Shaping an antibody interface on a bacterial thioredoxin

The target was a thioredoxin from a Candidatus Melainabacteria bacterium: MYNIFMITKLDEKNFDEYTKSGLKVVEFFAEWCGYCKMQKPILEEMEKVNIGQIDAEKSPSIARKFNINGFPTMIIMKNGSEVDRLVGFHSKYDIMSVVMKYLK

The starting design was an antibody Fv: VH: QVQLVQSGAEVKKPGASVKVSCKASGYTFTNSITHWVRQAPGQGLEWMGWIDFKFDETNYAQKFQGRVTMTRDTSISTAYMELSRLRSDDTAVYYCARDLPDSTPYWMRAANYWGQGTLVTVSS VL: DIQMTQSPSSLSASVGDRVTITCRASQSVISALNWYQQKPGKAPKLLIYAASKLQSGVPSRFSGSGSGTDFTLTISSLQPEDFATYYCQQTFFKHGTFGQGTKVEIK

Modelled complex:
Amino acid sequence: MYNIFMITKLDEKNFDEYTKSGLKVVEFFAEWCGYCKMQKPILEEMEKVNIGQIDAEKSPSIARKFNINGFPTMIIMKNGSEVDRLVGFHSKYDIMSVVMKYLK
Amino acid sequence: QVQLVQSGAEVKKPGASVKVSCKASGYTFTNSITHWVRQAPGQGLEWMGWIDFKFDETNYAQKFQGRVTMTRDTSISTAYMELSRLRSDDTAVYYCARDLPDSTPYWMRAANYWGQGTLVTVSS
Amino acid sequence: DIQMTQSPSSLSASVGDRVTITCRASQSVISALNWYQQKPGKAPKLLIYAASKLQSGVPSRFSGSGSGTDFTLTISSLQPEDFATYYCQQTFFKHGTFGQGTKVEIK
């Protein structure tokens, strides 16, 4: 049986439950952000990593919690805590390189 | 050497339209956001909208929705703002401005390079 | 729509004074807050972006602080060339809203 890695849409209702366990990549985006649109197909191609996406305009309190000041920003979450972040557009290899630091 | 050179002052009657041009040089025009901002005499800055040339998107302030159109001609590195159904309270200096340089792979929108402004007078 | 309110609307100050201008957003804009300076007959000039980042070529006497809804522009020692109108602008939401401006005049 193979694992299917899908992008989870996040908001205030499911953010805590999604991020409280495991290793997650959480992308903060804005709908007006062109680099965020370019990032999306790269995230959809990612394998072996769980990815959540959250619209910072629709969930500003969560974006404030993580001090998001540019888009896109990917927060690497391990068991409910931020352990790293990537600011701006990144290749699949860049993202995976950072994620690999936290696999154990 | 980023430069934004705008078209000259215009006098219009109520009900007419105006189209202001903004010719860009010294940067990659197709990879930037251009803002349009106006300022009525003695008043503050009023954001009208922006056009993203790379991703072919526009966003207008609600106040101008339905009256403003922002376009571009990439072959001559020129942005345009057209405001229709002019009223006397549309008398203002109209500015184009470019976002911070696209050398970073993320957006923190801030208008760093401004045109000289175009006075549009709508006589009653 | 988000509203940006500056205080004060105007102030009088002397060369060498410490000047503080505030900007309040009706909703959190996190750190997506810019400050501009405008002199009569001139286009605005960007001073501060992302709440606290100084734009290249801007003197270090200018500083920005704050996050969320409350932001401050500080001029540590006012110079003759600093008499101008100052605007805050949020760029967190789709529409980039300006505050109404603060005029800094010579006392």

The site centred on target Trp32, Cys33, Gly34 and Tyr35, flanked by a helical patch around Pro60 to Arg64, the loop from Ile68 to Pro72, and the stretch from Val87 to Phe89. Antibody residues carry H: or L: for the heavy or light chain and are numbered sequentially along each, while target residues have no prefix. All structures and binding effects here came from computation, not experiment. Each step was made on the best design so far, the incumbent, and judged against it.

The first step was L:Ile30→Val, in CDR-L1, where isoleucine lay against Ala63 and Arg64. Predicted affinity rose, and this became the incumbent. Valine kept both contacts and added Asn67, although L:Phe92 lost touch with Glu57. The shorter branched side chain may have sat more comfortably against the helix.

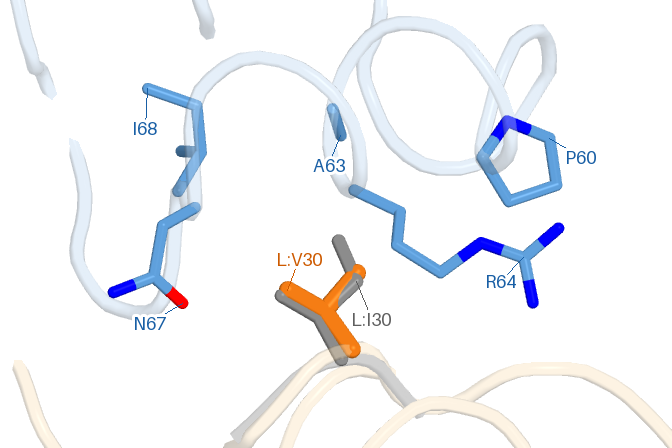
L:Ile30→Val near Ala63, Arg64 and Asn67, with the old side chain gray, the new one orange and target residues blue. In every panel, a dashed line is a polar contact in that particular model; the text counts only contacts that most of the models share.

Next came H:Phe55→Leu, in CDR-H2, whose ring rested on Gly34 and Tyr35. The predicted effect was strongly negative, and the complex could no longer be modelled with confidence. A flat ring can cover the exposed backbone of a glycine, which branched leucine probably did less well.

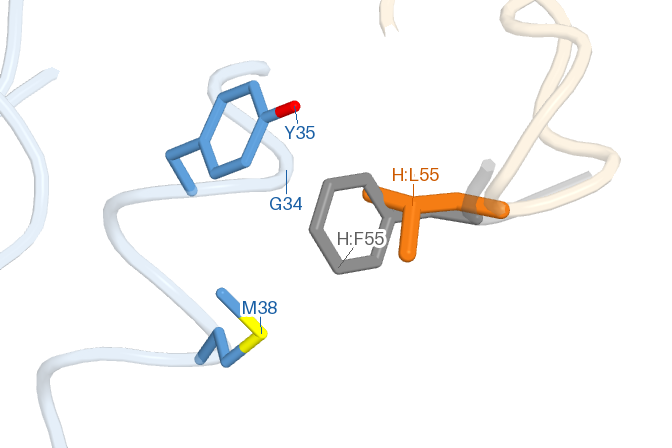
H:Phe55→Leu beside Gly34, Tyr35 and Met38.

L:Ser28→Arg replaced a CDR-L1 serine that only grazed Pro60 and Arg64. Predicted affinity fell sharply, leaving no reliable binding geometry. One possible cause was the new positive charge close to Arg64.

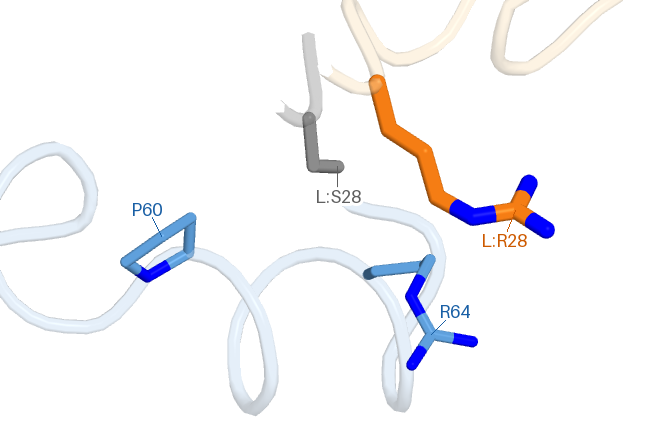
L:Ser28→Arg beside Pro60 and Arg64.

H:Asn31→Ile + L:Ser31→Leu changed two polar residues in the first CDR loops, the former brushing Tyr35 and the latter Asn67 and Asn69. The pair had a large negative predicted effect, and its placement became uncertain. Greasy side chains may have suited these polar edges poorly, but the blame could not be divided.

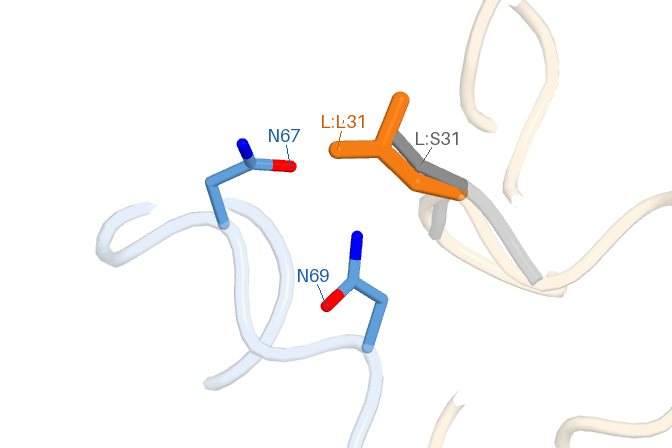
L:Ser31→Leu beside Asn67 and Asn69.

H:Phe55→Tyr + H:Arg109→Leu altered the ring on Gly34 and Tyr35 along with a CDR-H3 arginine lying against Trp32. Predicted affinity dropped steeply, with no trustworthy complex to inspect. Either the added hydroxyl or the missing arginine could have been responsible.

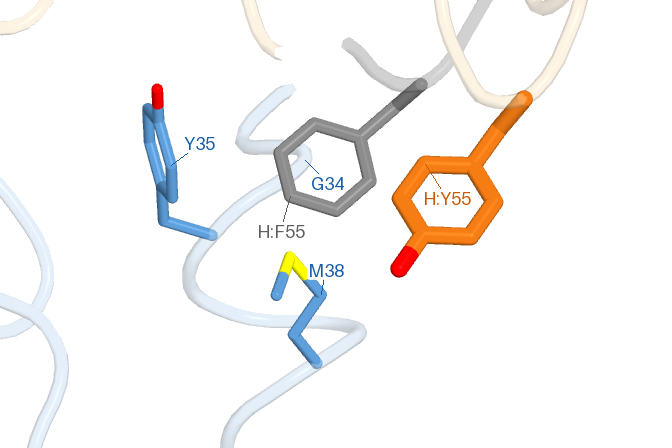
H:Phe55→Tyr beside Gly34, Tyr35 and Met38.

In CDR-L3, L:Phe92→Arg exchanged a ring that nestled against Ala56, Ala63 and Phe71. The predicted effect was severely negative, and no convincing arrangement emerged. That nonpolar patch presumably offered little to compensate a buried charge.

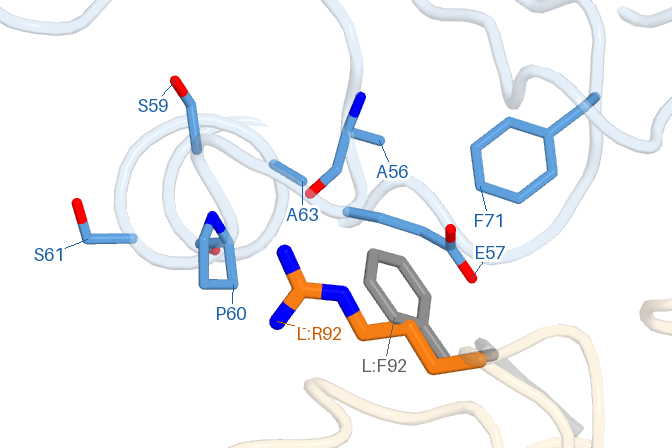
L:Phe92→Arg near Ala56, Pro60, Ala63 and Phe71.

Next door, L:Phe93→Trp enlarged a ring that leaned on Glu57. Here too predicted affinity fell a long way and the docking became unreliable. The indole may have been too bulky, though the lone contact explained little.

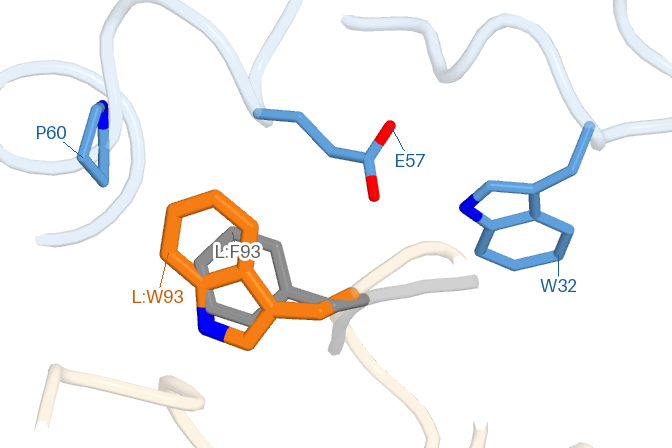
L:Phe93→Trp near Trp32, Glu57 and Pro60.

H:Arg109→His then changed the arginine against Trp32 on its own. The result was a large fall in predicted affinity, without a dependable model of the complex. Arginine can lay its long, positively charged side chain across an indole. Shorter, mostly neutral histidine probably could not match that, nor could the earlier leucine.

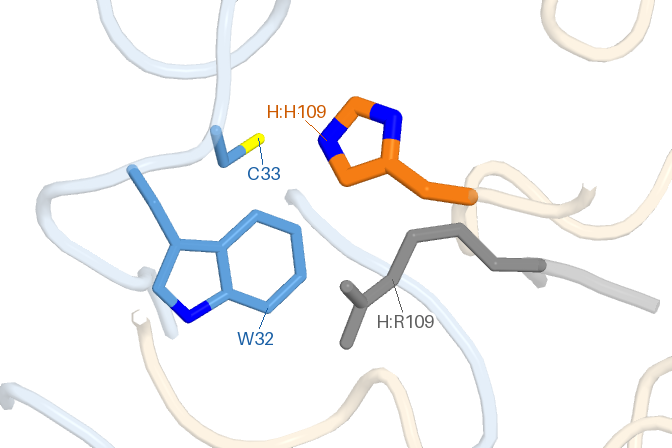
H:Arg109→His beside Trp32 and Cys33.

H:Pro105→Gly + L:Ala32→Phe involved a CDR-H3 proline that skimmed Gly88 and a CDR-L1 alanine that just reached Asn69. Predicted affinity rose greatly, and both mutations entered the incumbent. The new ring spread over Ile68, Asn69, Gly70 and Phe71, while the glycine lay lightly against Tyr35, Phe71, Pro72 and Gly88. H:Thr104 gained a backbone-to-backbone hydrogen bond with Phe89, L:Val30 reached Pro60, and framework L:Ser67 hydrogen-bonded to Arg64, though H:Glu57 stopped packing against Lys37. Plausibly the ring filled a gap while glycine let the loop settle, but neither mutation was tested alone.

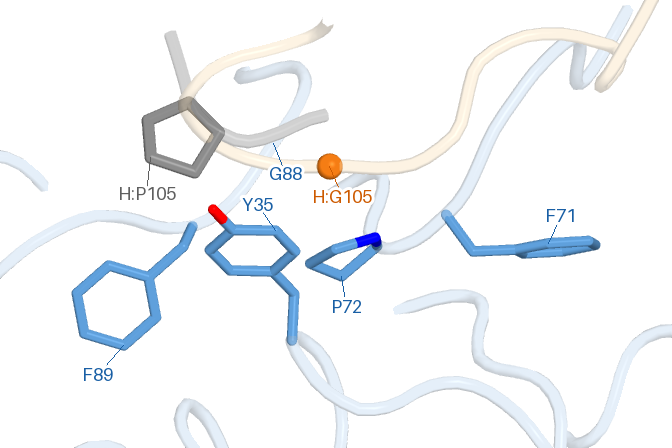
H:Pro105→Gly among Tyr35, Phe71, Pro72, Gly88 and Phe89.

H:Ser103→Trp put a large ring in place of a CDR-H3 serine that hardly met Tyr35. Predicted affinity was essentially unchanged, and the incumbent stayed. The tryptophan found no lasting partner on the target, perhaps because it faced solvent.

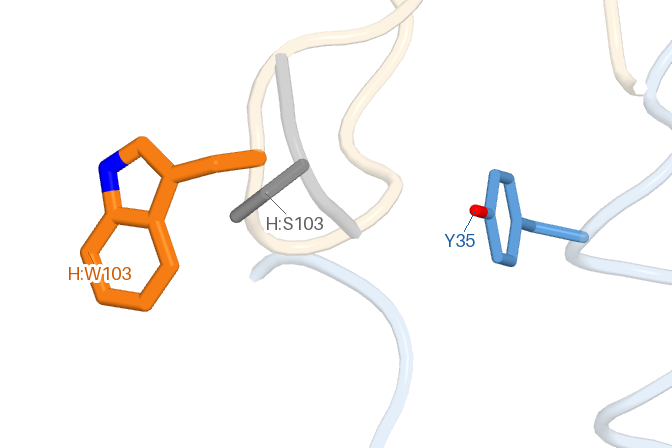
H:Ser103→Trp near Tyr35.

H:Gly105→Glu added a side chain where glycine approached Tyr35, Phe71, Pro72 and Gly88. The predicted effect was negative. Only a faint contact with Gly88 remained, and the bond from H:Thr104 to Phe89 disappeared. As with the original proline, a side chain here seemed to keep the two backbones apart.

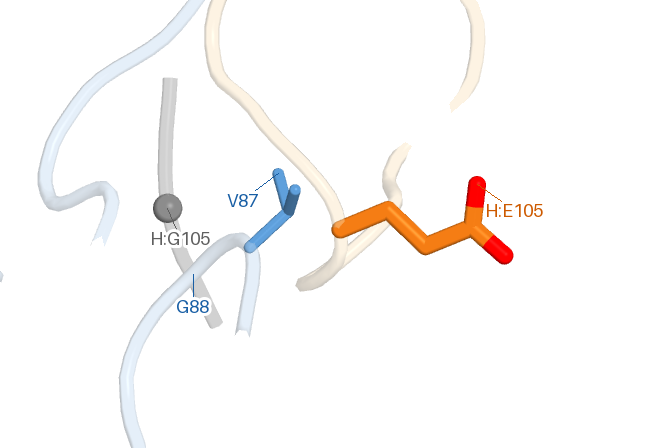
H:Gly105→Glu near Val87 and Gly88.

H:Thr104→Leu changed the residue that sat against Gly88 and paired its backbone with Phe89. Predicted affinity fell. The hydrogen bond survived but the Gly88 contact did not, suggesting that compact, beta-branched threonine fitted this extended stretch better.

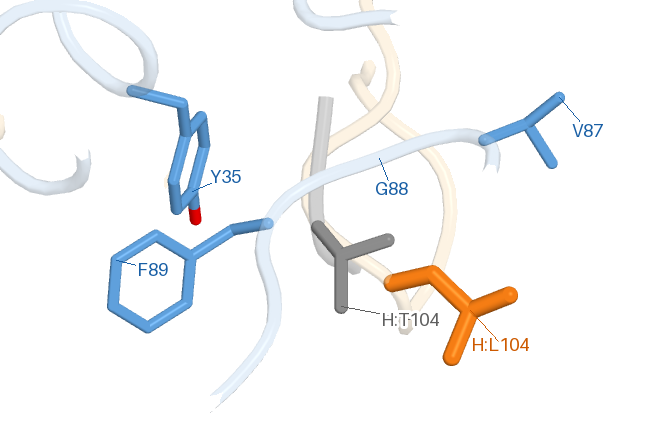
H:Thr104→Leu near Tyr35, Val87, Gly88 and Phe89.

H:Trp107→Glu swapped a CDR-H3 ring, then resting on Asn69, for an acid. The predicted effect was positive, making this the new incumbent. Glutamate lay against Cys33 and Tyr35, hydrogen-bonded to the backbone of Gly34 and Tyr35, and paired its own backbone with that of Phe71. H:Gly105 gained a backbone bond to Phe89 and H:Asp102 made contact with Tyr35, while H:Trp50 left Trp32. Gly34 and Tyr35 begin a helix, where free backbone NH groups welcome a carboxylate, and such capping was the likely source of the gain.

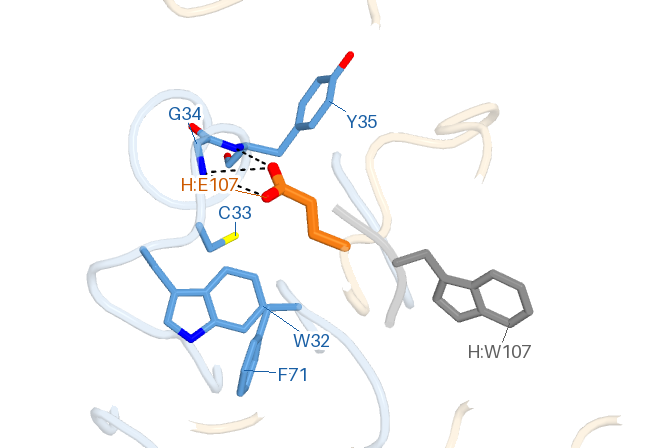
H:Trp107→Glu among Trp32, Cys33, Gly34, Tyr35 and Phe71.

L:Ser31→Gly removed a side chain that lightly touched Ile68 and Asn69. The predicted effect was neutral, so serine was retained. Glycine made the same faint contacts, although elsewhere H:Asp102 slipped off Tyr35. The hydroxyl apparently contributed little.

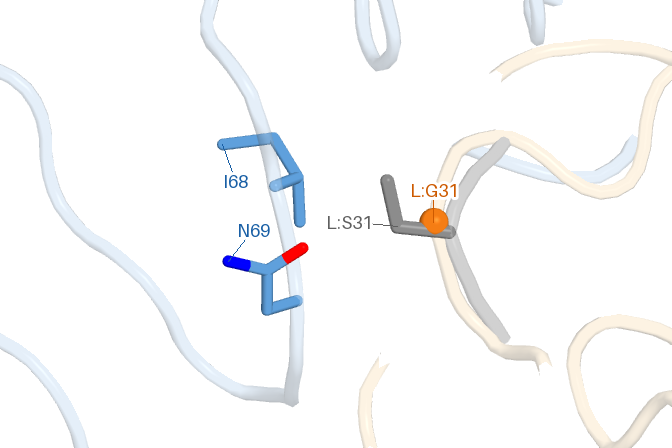
L:Ser31→Gly beside Ile68 and Asn69.

H:Met108→Leu + L:Val30→Leu combined a CDR-H3 methionine on the fringe of Trp32, Asn69 and Gly70 with the valine against Pro60, Ala63 and Arg64. Predicted affinity fell heavily. H:Leu108 kept the same slight contacts, but L:Leu30 lost Pro60 and L:Phe32 lost Ile68. H:Lys54 and H:Phe55 both left Tyr35, the lysine moving to Met38, while H:Asn31 met Tyr35 and H:Trp50 regained Trp32. The interface seemed to have shifted broadly. Extra bulk at L:30 would fit the earlier preference for valine over isoleucine, but the pair left that unproven.

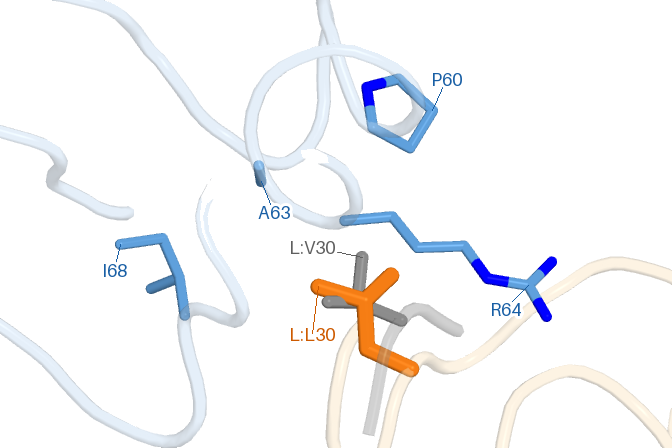
L:Val30→Leu near Pro60, Ala63, Arg64 and Ile68.

H:Tyr106→Ile replaced a CDR-H3 tyrosine that hydrogen-bonded to Asn69 and the Gly70 backbone while covering Gly70, Phe71, Val87 and Gly88. The predicted effect was negative. Isoleucine lost both hydrogen bonds and the Phe71 contact, and the bond from H:Thr104 to Phe89 also went, although H:Glu57 again packed against Lys37. Tyrosine probably served by offering a broad surface and a polar tip together.

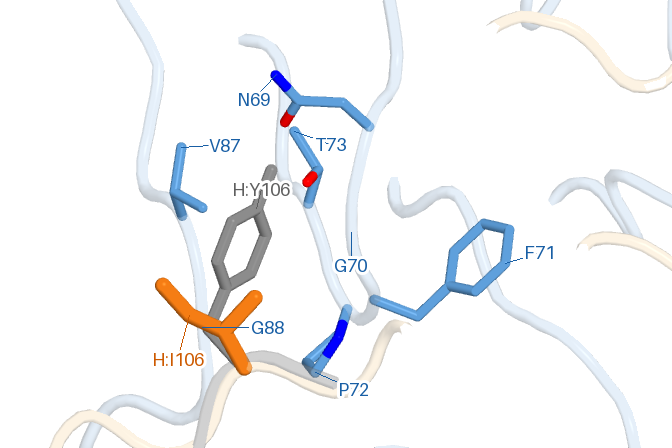
H:Tyr106→Ile near Asn69, Gly70, Phe71, Val87 and Gly88.

L:Phe32→Asp exchanged the ring that by then touched Trp32, Ile68, Asn69, Gly70 and Phe71. Predicted affinity plunged, and the binding mode became uncertain. A small acid would likely leave this largely nonpolar hollow unfilled and be costly to strip of water.

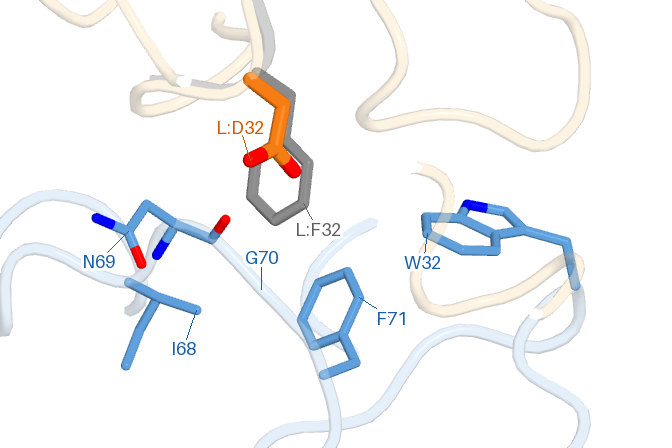
L:Phe32→Asp among Trp32, Ile68, Asn69, Gly70 and Phe71.

H:Tyr106→Leu + L:Lys94→Trp changed the tyrosine bridging Asn69 to Phe71 with Val87 and Gly88, and a CDR-L3 lysine that lay on Trp32 and bonded through its backbone to Glu57. Predicted affinity went down. Leucine preserved the packing but neither hydrogen bond, and tryptophan kept Trp32 but lost the bond to Glu57. The loss of polar contacts echoed the isoleucine result, though either mutation could have contributed.

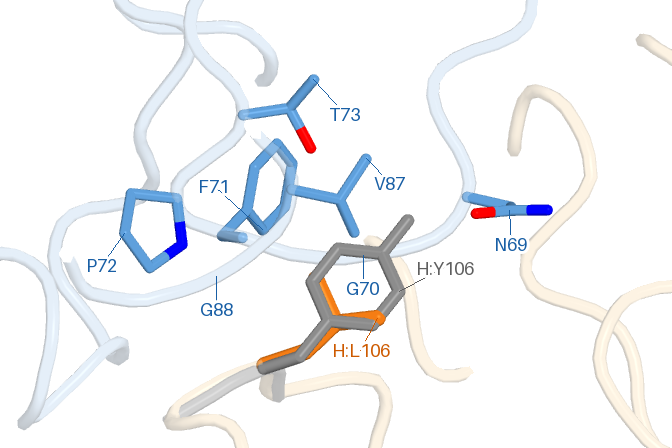
H:Tyr106→Leu near Asn69, Gly70, Phe71, Val87 and Gly88.

The best design overall therefore carried L:Ile30→Val + L:Ala32→Phe + H:Pro105→Gly + H:Trp107→Glu. Its interface was modelled with confidence, and its predicted affinity stood far above that of the start.

Its sequence was: VH: QVQLVQSGAEVKKPGASVKVSCKASGYTFTNSITHWVRQAPGQGLEWMGWIDFKFDETNYAQKFQGRVTMTRDTSISTAYMELSRLRSDDTAVYYCARDLPDSTGYEMRAANYWGQGTLVTVSS VL: DIQMTQSPSSLSASVGDRVTITCRASQSVVSFLNWYQQKPGKAPKLLIYAASKLQSGVPSRFSGSGSGTDFTLTISSLQPEDFATYYCQQTFFKHGTFGQGTKVEIK

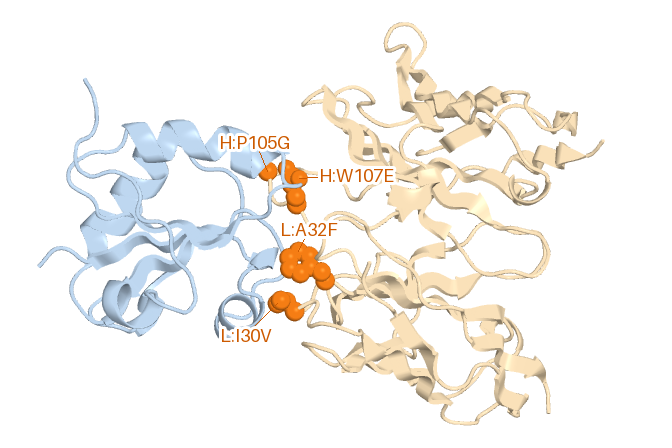
The final complex, with the target pale blue, the antibody pale orange and the side chains that differ from the start as orange spheres.

What the predictions favored for this target was a CDR-H3 that engaged exposed backbone. That meant compact threonine at H:104 and glycine at H:105 along Gly88 and Phe89, tyrosine at H:106 bonding to Asn69 and Gly70, and glutamate at H:107 capping the helix at Gly34 and Tyr35. Around that core they favored arginine at H:109 against Trp32, small branched valine at L:30, and phenylalanines at H:55, L:32, L:92 and L:93.

The predictions argued against charges in the nonpolar patches at L:32 and L:92, a side chain at H:105, aliphatic replacements at H:55 and H:106, a larger ring at L:93, and arginine at L:28 beside Arg64. Adding bulk at H:103 or trimming L:31 made little predicted difference.